The binder covered a patch of catechol-2,3-dioxygenase from Inhella where a leucine-bearing helix end runs into a positively charged loop, beside a short strand. All structures and outcomes described here were computed predictions, with no experimental check.

Target sequence: MTALPRFQAIDHLHVHVQNRAAATAWYAQALGLQIVQELAHWAEAPGGPLTLSDPAGVLHLALFERPGAGRLSTVALRVDAAGFSAWRRHLGALLGRMPKLSDHGESLSFYFNDPDGNSFEITCFEPAARAELD

Starting minibinder, 71 residues: GPSIIELLERGDHSPEVIRAARAFAKRTDDDAAWKLALRFLAEAGDERAAGIYLSQFPDDDLEEYLRRRRQ

Folding the sequences together gives this model.
Amino acid sequence: MTALPRFQAIDHLHVHVQNRAAATAWYAQALGLQIVQELAHWAEAPGGPLTLSDPAGVLHLALFERPGAGRLSTVALRVDAAGFSAWRRHLGALLGRMPKLSDHGESLSFYFNDPDGNSFEITCFEPAARAELD
Amino acid sequence: GPSIIELLERGDHSPEVIRAARAFAKRTDDDAAWKLALRFLAEAGDERAAGIYLSQFPDDDLEEYLRRRRQ
């Protein structure tokens, strides 16, 4: 019996925004994302996306300017315990409140939206993250 | 004296209550209380608070809420 071929990665996520320039600035500030310059020409085509990525190439967003289109279902981004604490403080400053913690037993999470209501989760499976519950 | 929640509900936009509302918004871990503080600040003209409200509670109608409070 032949095994199925393997996926290499999740390549990107579609994100609907009202204004791509504003969203690009927000994602740079909030999540450290940068325009993928070699794909920037796609944004010049009608209906084409503007692609953003983190410096390590882990998270790729394709921003489409489609006001009123559906929002993301929550996308969960896994981080280690030190990252969990640091992301929570950073995003808390941005949003004006420390994001509330969700204790899923096996993991600890918090949630936030971008300015267009697209939903994200920062999640950590390392027990050390539970120090945030104090 | 009245609680912060009572002051937010009254819509008393004195500088003292606005300062208290900002401090309260930062520390609350209750979404209903956070919404109340953000709406209070939006009523007082805080555009940043209005923006946060709209993004974090996208299914709510902030403009309808503010309209009803002016009646």

In the starting model, binder helix 3 faced the charged loop, with D31 salt-bridged to target R97 and K100, and W34 resting on R97. Binder helix 4 ran from target A93, L94 and L95 to N113 and P115, and the following loop reached target R71.

Trial 1 made D29Y and R48E. Binder D29, in a loop, had grazed target R97 and K100, while R48 on helix 4 had hydrogen-bonded to the backbone of target A93 and L94. In terms of predicted binding, the pair made the binder inferior to the start. No reliable pose emerged. Glutamate cannot donate arginine's hydrogen bonds, a plausible cost, though D29Y may have contributed.

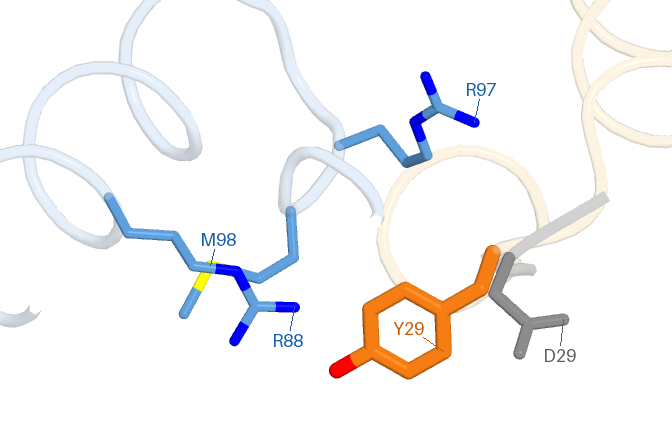
D29Y near target R88, R97 and M98, with the old side chain gray, the new one orange and target residues blue. Only one of the repeated predictions is pictured each time, with dashes for its possible hydrogen bonds; the text goes by what most predictions agree on, which may be fewer bonds.

Trial 2 made R48Y and I52L on helix 4, replacing that same arginine and an isoleucine that lay against target L95. What they did, basically, was sharply reduce computed binding. The binder could not be placed with confidence. Tyrosine may have missed the backbone oxygens, or leucine's different branching may have fitted L95 poorly.

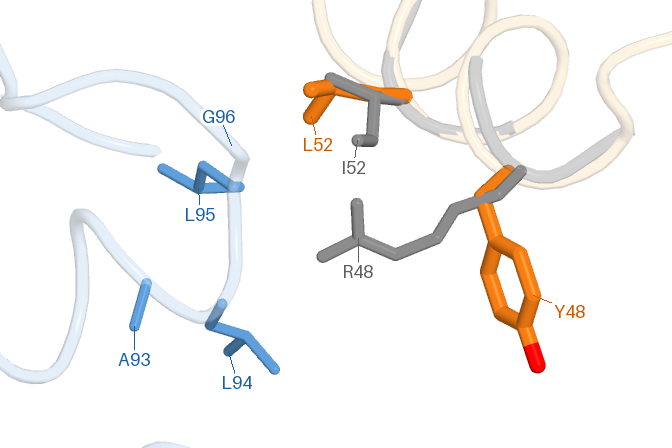
R48Y and I52L, overlaid on the earlier pose, beside target A93, L94 and L95.

Trial 3 paired D31N with P58M. Binder D31 had bridged to target R97 and K100, and loop residue P58 had leaned on target R71 and G117. With these mutations, the modelled complex seemed far more loosely bound. Its geometry was uncertain, but neutralizing an acid beside two basic residues probably removed useful attraction.

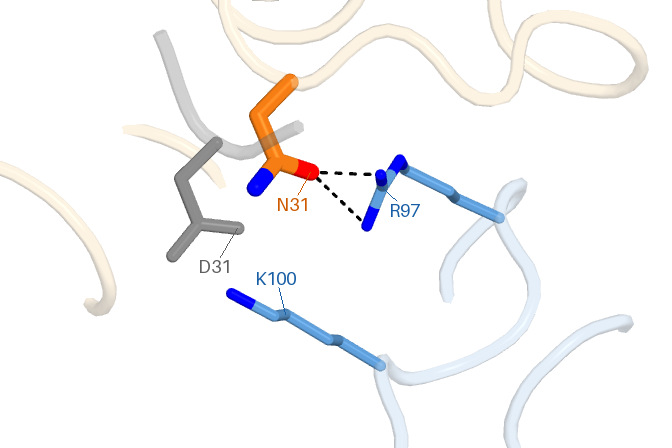
D31N beside target R97 and K100.

Trial 4 made A20R and S55F. Binder A20, on helix 2, had no lasting target contact; S55, on helix 4, had touched target P115 and made a backbone hydrogen bond to N113. In this mutant, predicted binding was enhanced, and it became the current lead. The pose shifted, and F55 nestled against target W26, Q29, L94 and L95. Binder T28 gained a backbone hydrogen bond to target R97, W34 reached target L95, and D29 took over the salt bridge to target K100 from D31. Binder R48 lost its bond to L94, and Q56 its packing on N113. Since R20 made no steady contact, covering a largely hydrophobic patch with the ring was the likelier cause, though it was not tested alone.

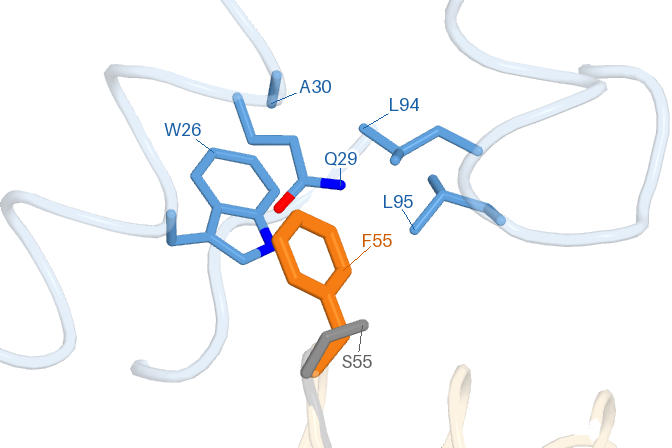
S55F, with the old binder overlaid on the new pose, among target W26, Q29, L94 and L95.

Trial 5 made D31T and Q56W. Binder D31 had paired with target R97, and Q56 on helix 4 had hydrogen-bonded to target W26 and the N113 backbone. What the variant did to expected binding, relative to the current lead, was reduce it greatly. No dependable pose remained. Threonine lacks the charge, and tryptophan was probably too bulky for glutamine's polar niche.

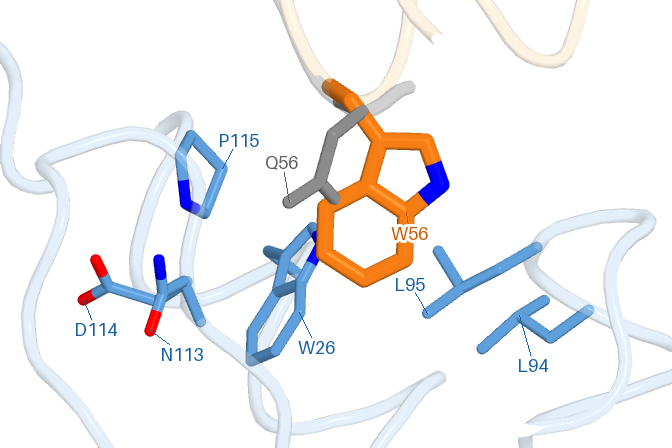
Q56W, overlaid on the earlier pose, near target W26, L95 and N113.

Trial 6 made R20A, T28N and F55S. Binder R20 had lacked a steady partner, loop residue T28 had bonded to target R97, and F55 had covered the hydrophobic patch. Predicted binding under these mutations was impaired. The pose shifted, S55 returned to target N113 and P115, and N28 only brushed R97. Target K100 switched back to binder D31, and binder Q56 lost its bond to W26. This reversal suggested that the ring had held the newer pose.

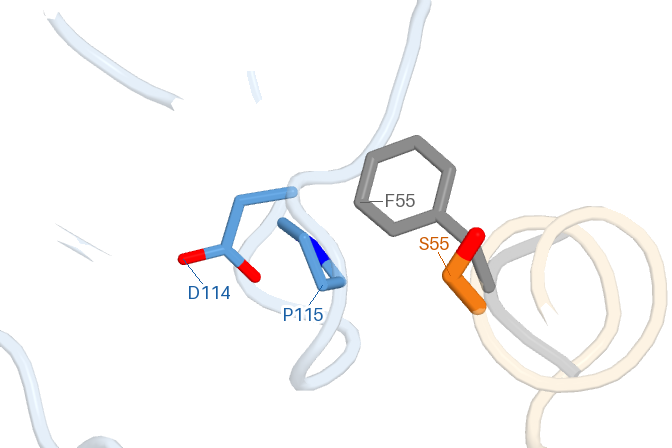
F55S, with the old binder overlaid on the new pose, beside target D114 and P115.

Trial 7 combined K26F, D31N and F55H. Binder K26, on helix 2, had skimmed target G96, R97 and M98, while D31 held R97 and F55 the patch. For binding the target, the set was predicted to be far inferior to the current lead. Its contacts were unresolved; the lost charges and the smaller, more polar ring were all suspects.

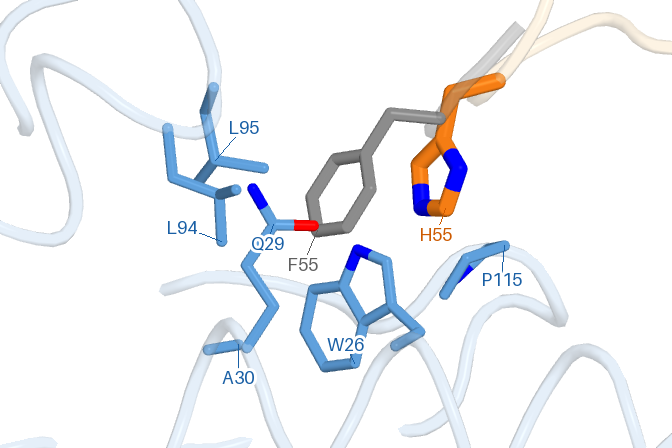
F55H among target W26, Q29, L94 and L95.

Trial 8 made K26V and F55M, changing the lysine at the edge of the target's loop and the ring on its patch. In essence, this cut modelled binding severely. No clear pose formed despite the retained D31. Flexible methionine may have been a poor substitute for a flat ring, and valine is less suited to helices than lysine.

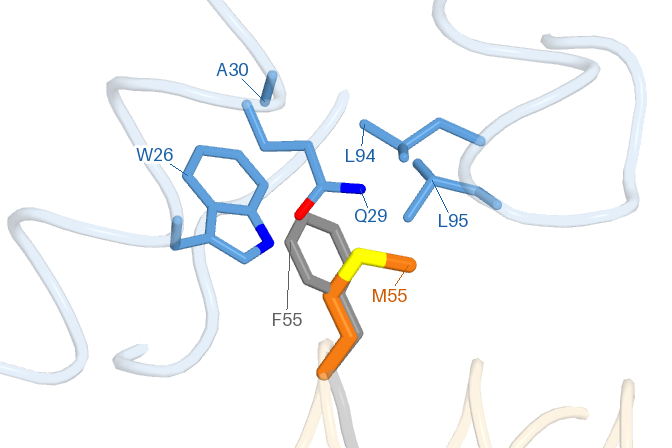
F55M, overlaid on the earlier pose, among target W26, Q29, L94 and L95.

Trial 9 made H13R in a binder loop and D60P on helix 5. Neither old residue had consistently touched the target. With both, the predicted complex seemed more tightly bound, and the variant became the current lead. The new residues also lacked steady contacts, but binder D59 no longer touched target Q18 or sat near target D116. Proline may have redirected its neighbor and eased repulsion between the two acids, although R13's share was unknown.

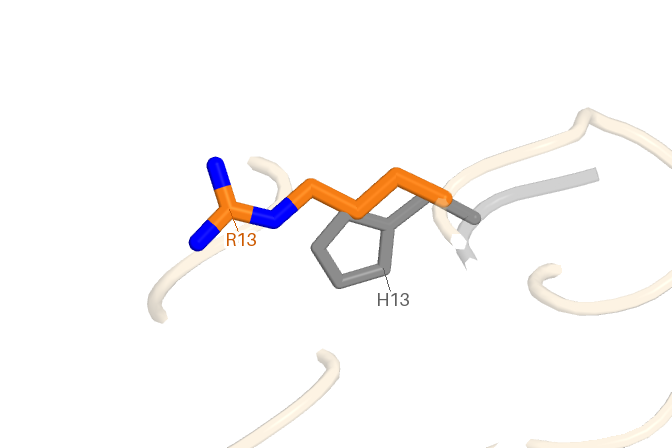
H13R, with no target residue close enough to draw.

Trial 10 made D30E and D31E. Binder loop residue D30 had lightly touched target R97, the salt-bridge partner of D31. In this mutant, computed binding was greatly diminished. No trustworthy placement was found. Charge was unchanged, so side-chain length probably mattered, either for meeting R97 or for shaping the start of helix 3.

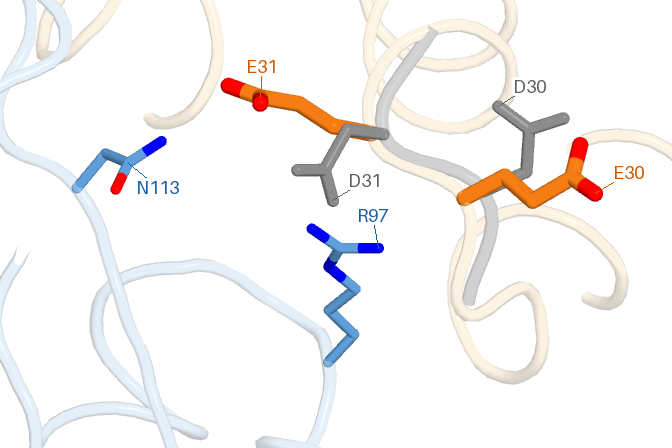
D30E and D31E, overlaid on the earlier pose, near target R97 and N113.

Trial 11 made R13H and F55S. Binder R13 had no regular partner, whereas F55 had lain against target W26, Q29, L94 and L95. The variant's effect on predicted binding was a large reduction. Unlike trial 6, it gave no settled pose, but uncovering the hydrophobic patch was again the likeliest cost.

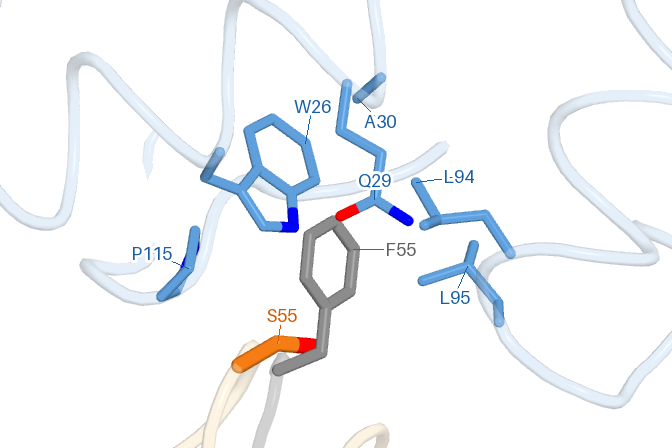
F55S among target W26, Q29, L94 and L95.

Trial 12 made I5V, A23E and L62F, on binder helices 1, 2 and 5, all at positions without persistent target contact. Modelled binding under these mutations was improved, and all three entered the current lead. The replacements made no steady contacts either, so the interface did not explain the gain.

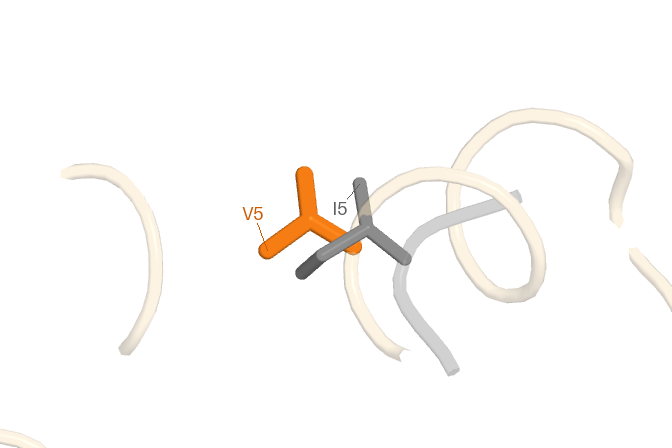
I5V, with no target residue near enough to show.

Trial 13 made I52F and Q56Y. Binder I52 had rested on target L95, and Q56 had bonded to target W26 and N113. In terms of expected binding, the pair left the binder far inferior to the current lead. The pose became indeterminate. Two more rings beside binder F55 may have crowded the interface while sacrificing glutamine's hydrogen bonds.

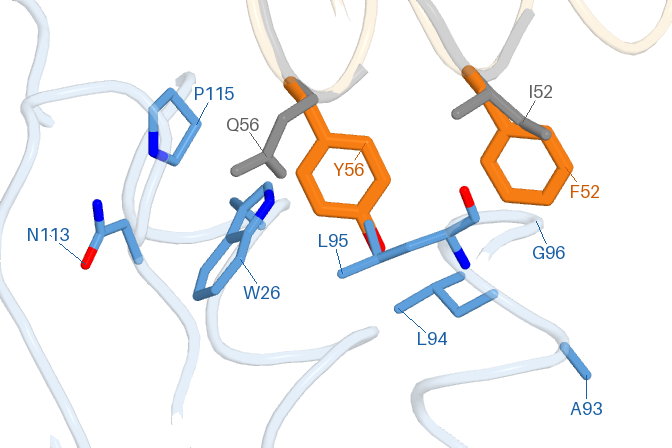
I52F and Q56Y, overlaid on the earlier pose, near target W26, L95 and N113.

Trial 14 made A25D and K26H on binder helix 2. Both old residues had grazed target G96 and R97, and K26 also M98. What the pair did, basically, was lower predicted binding steeply. No firm pose appeared, and such light contacts hardly explained the loss. Aspartate may have destabilized the helix.

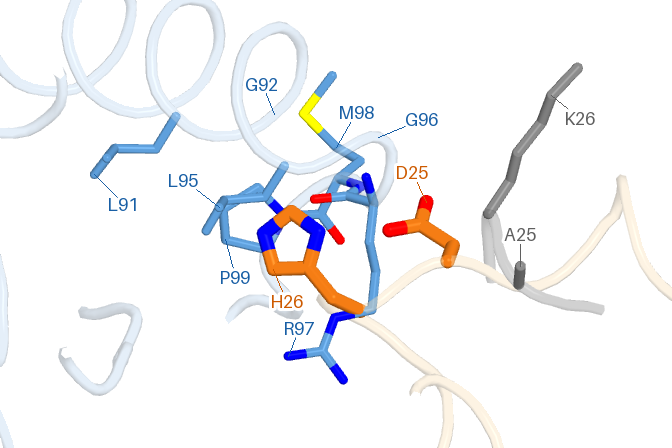
A25D and K26H, overlaid on the earlier pose, beside target G96, R97 and M98.

Trial 15 made K26R and F55S, replacing the lysine that skirted the target's loop and the ring against its W26 and leucines. The computed complex seemed much more loosely bound. It had no convincing pose. Arginine preserved the charge, so the missing ring was the more probable cause.

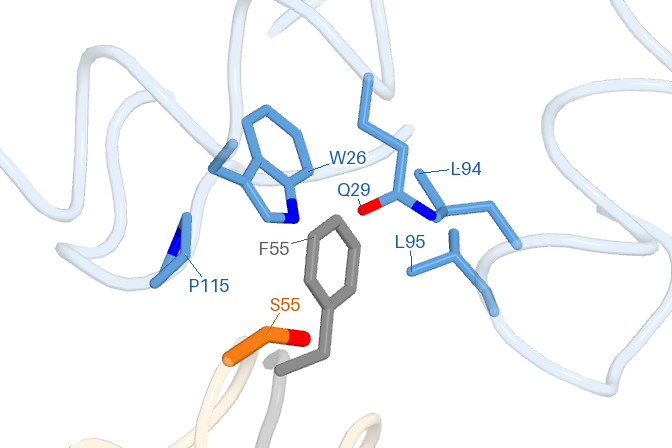
F55S near target W26, Q29, L94, L95 and P115.

Trial 16 made A25T and D31E. Binder A25 had brushed target G96 and R97, and D31 had salt-bridged to R97. Predicted binding under this pair was severely impaired. New contacts could not be assigned. The longer acid may again have fitted poorly, or branched threonine may have strained helix 2.

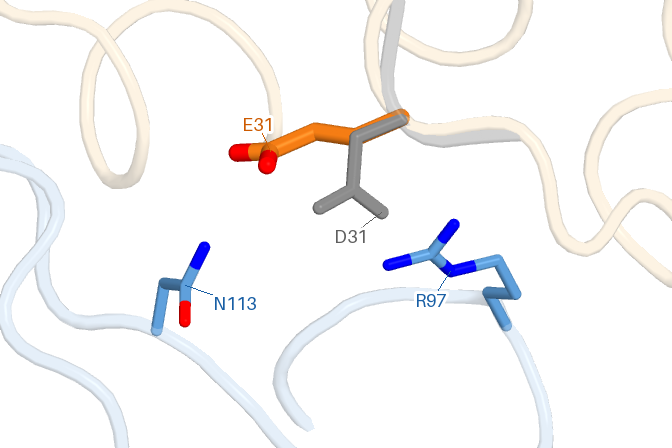
D31E, overlaid on the earlier pose, near target R97 and N113.

The best design came from trial 12 and carried I5V, H13R, A20R, A23E, S55F, D60P and L62F. It was predicted to bind far better than the start, with a confidently modelled interface.

Final sequence: GPSIVELLERGDRSPEVIRRAREFAKRTDDDAAWKLALRFLAEAGDERAAGIYLFQFPDPDFEEYLRRRRQ

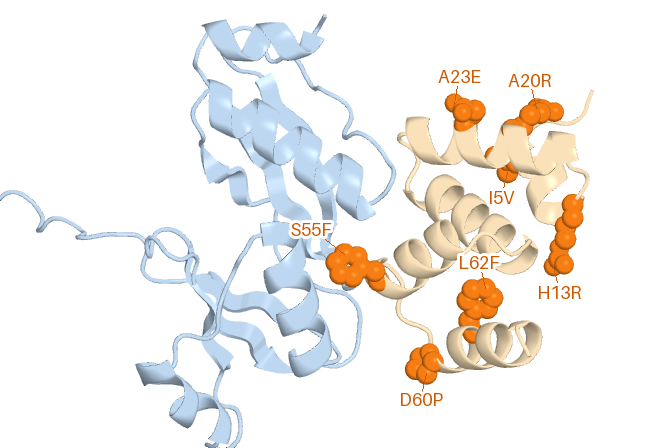
The final complex, with the target pale blue, the binder pale orange and side chains that differ from the start as orange spheres.

The predictions favored a hydrophobic center: phenylalanine at binder position 55 against target W26, Q29, L94 and L95, with binder I52 and W34 also on L95 and P58 on target P115. Around it they favored short acids, binder D29 and D31, facing target K100 and R97 respectively. Hydrogen bonds completed the interface, from binder R48 to the target's A93 backbone and from binder Q56 to target W26 and the N113 backbone.

They disfavored variants with serine, histidine or methionine at binder position 55, a neutral or longer residue at 31, aromatics at 56, or replacements of A25, K26, R48 or I52. Because mutations always came in groups, these were patterns rather than isolated effects. Once F55 was present, further predicted gains came only from positions outside the direct interface.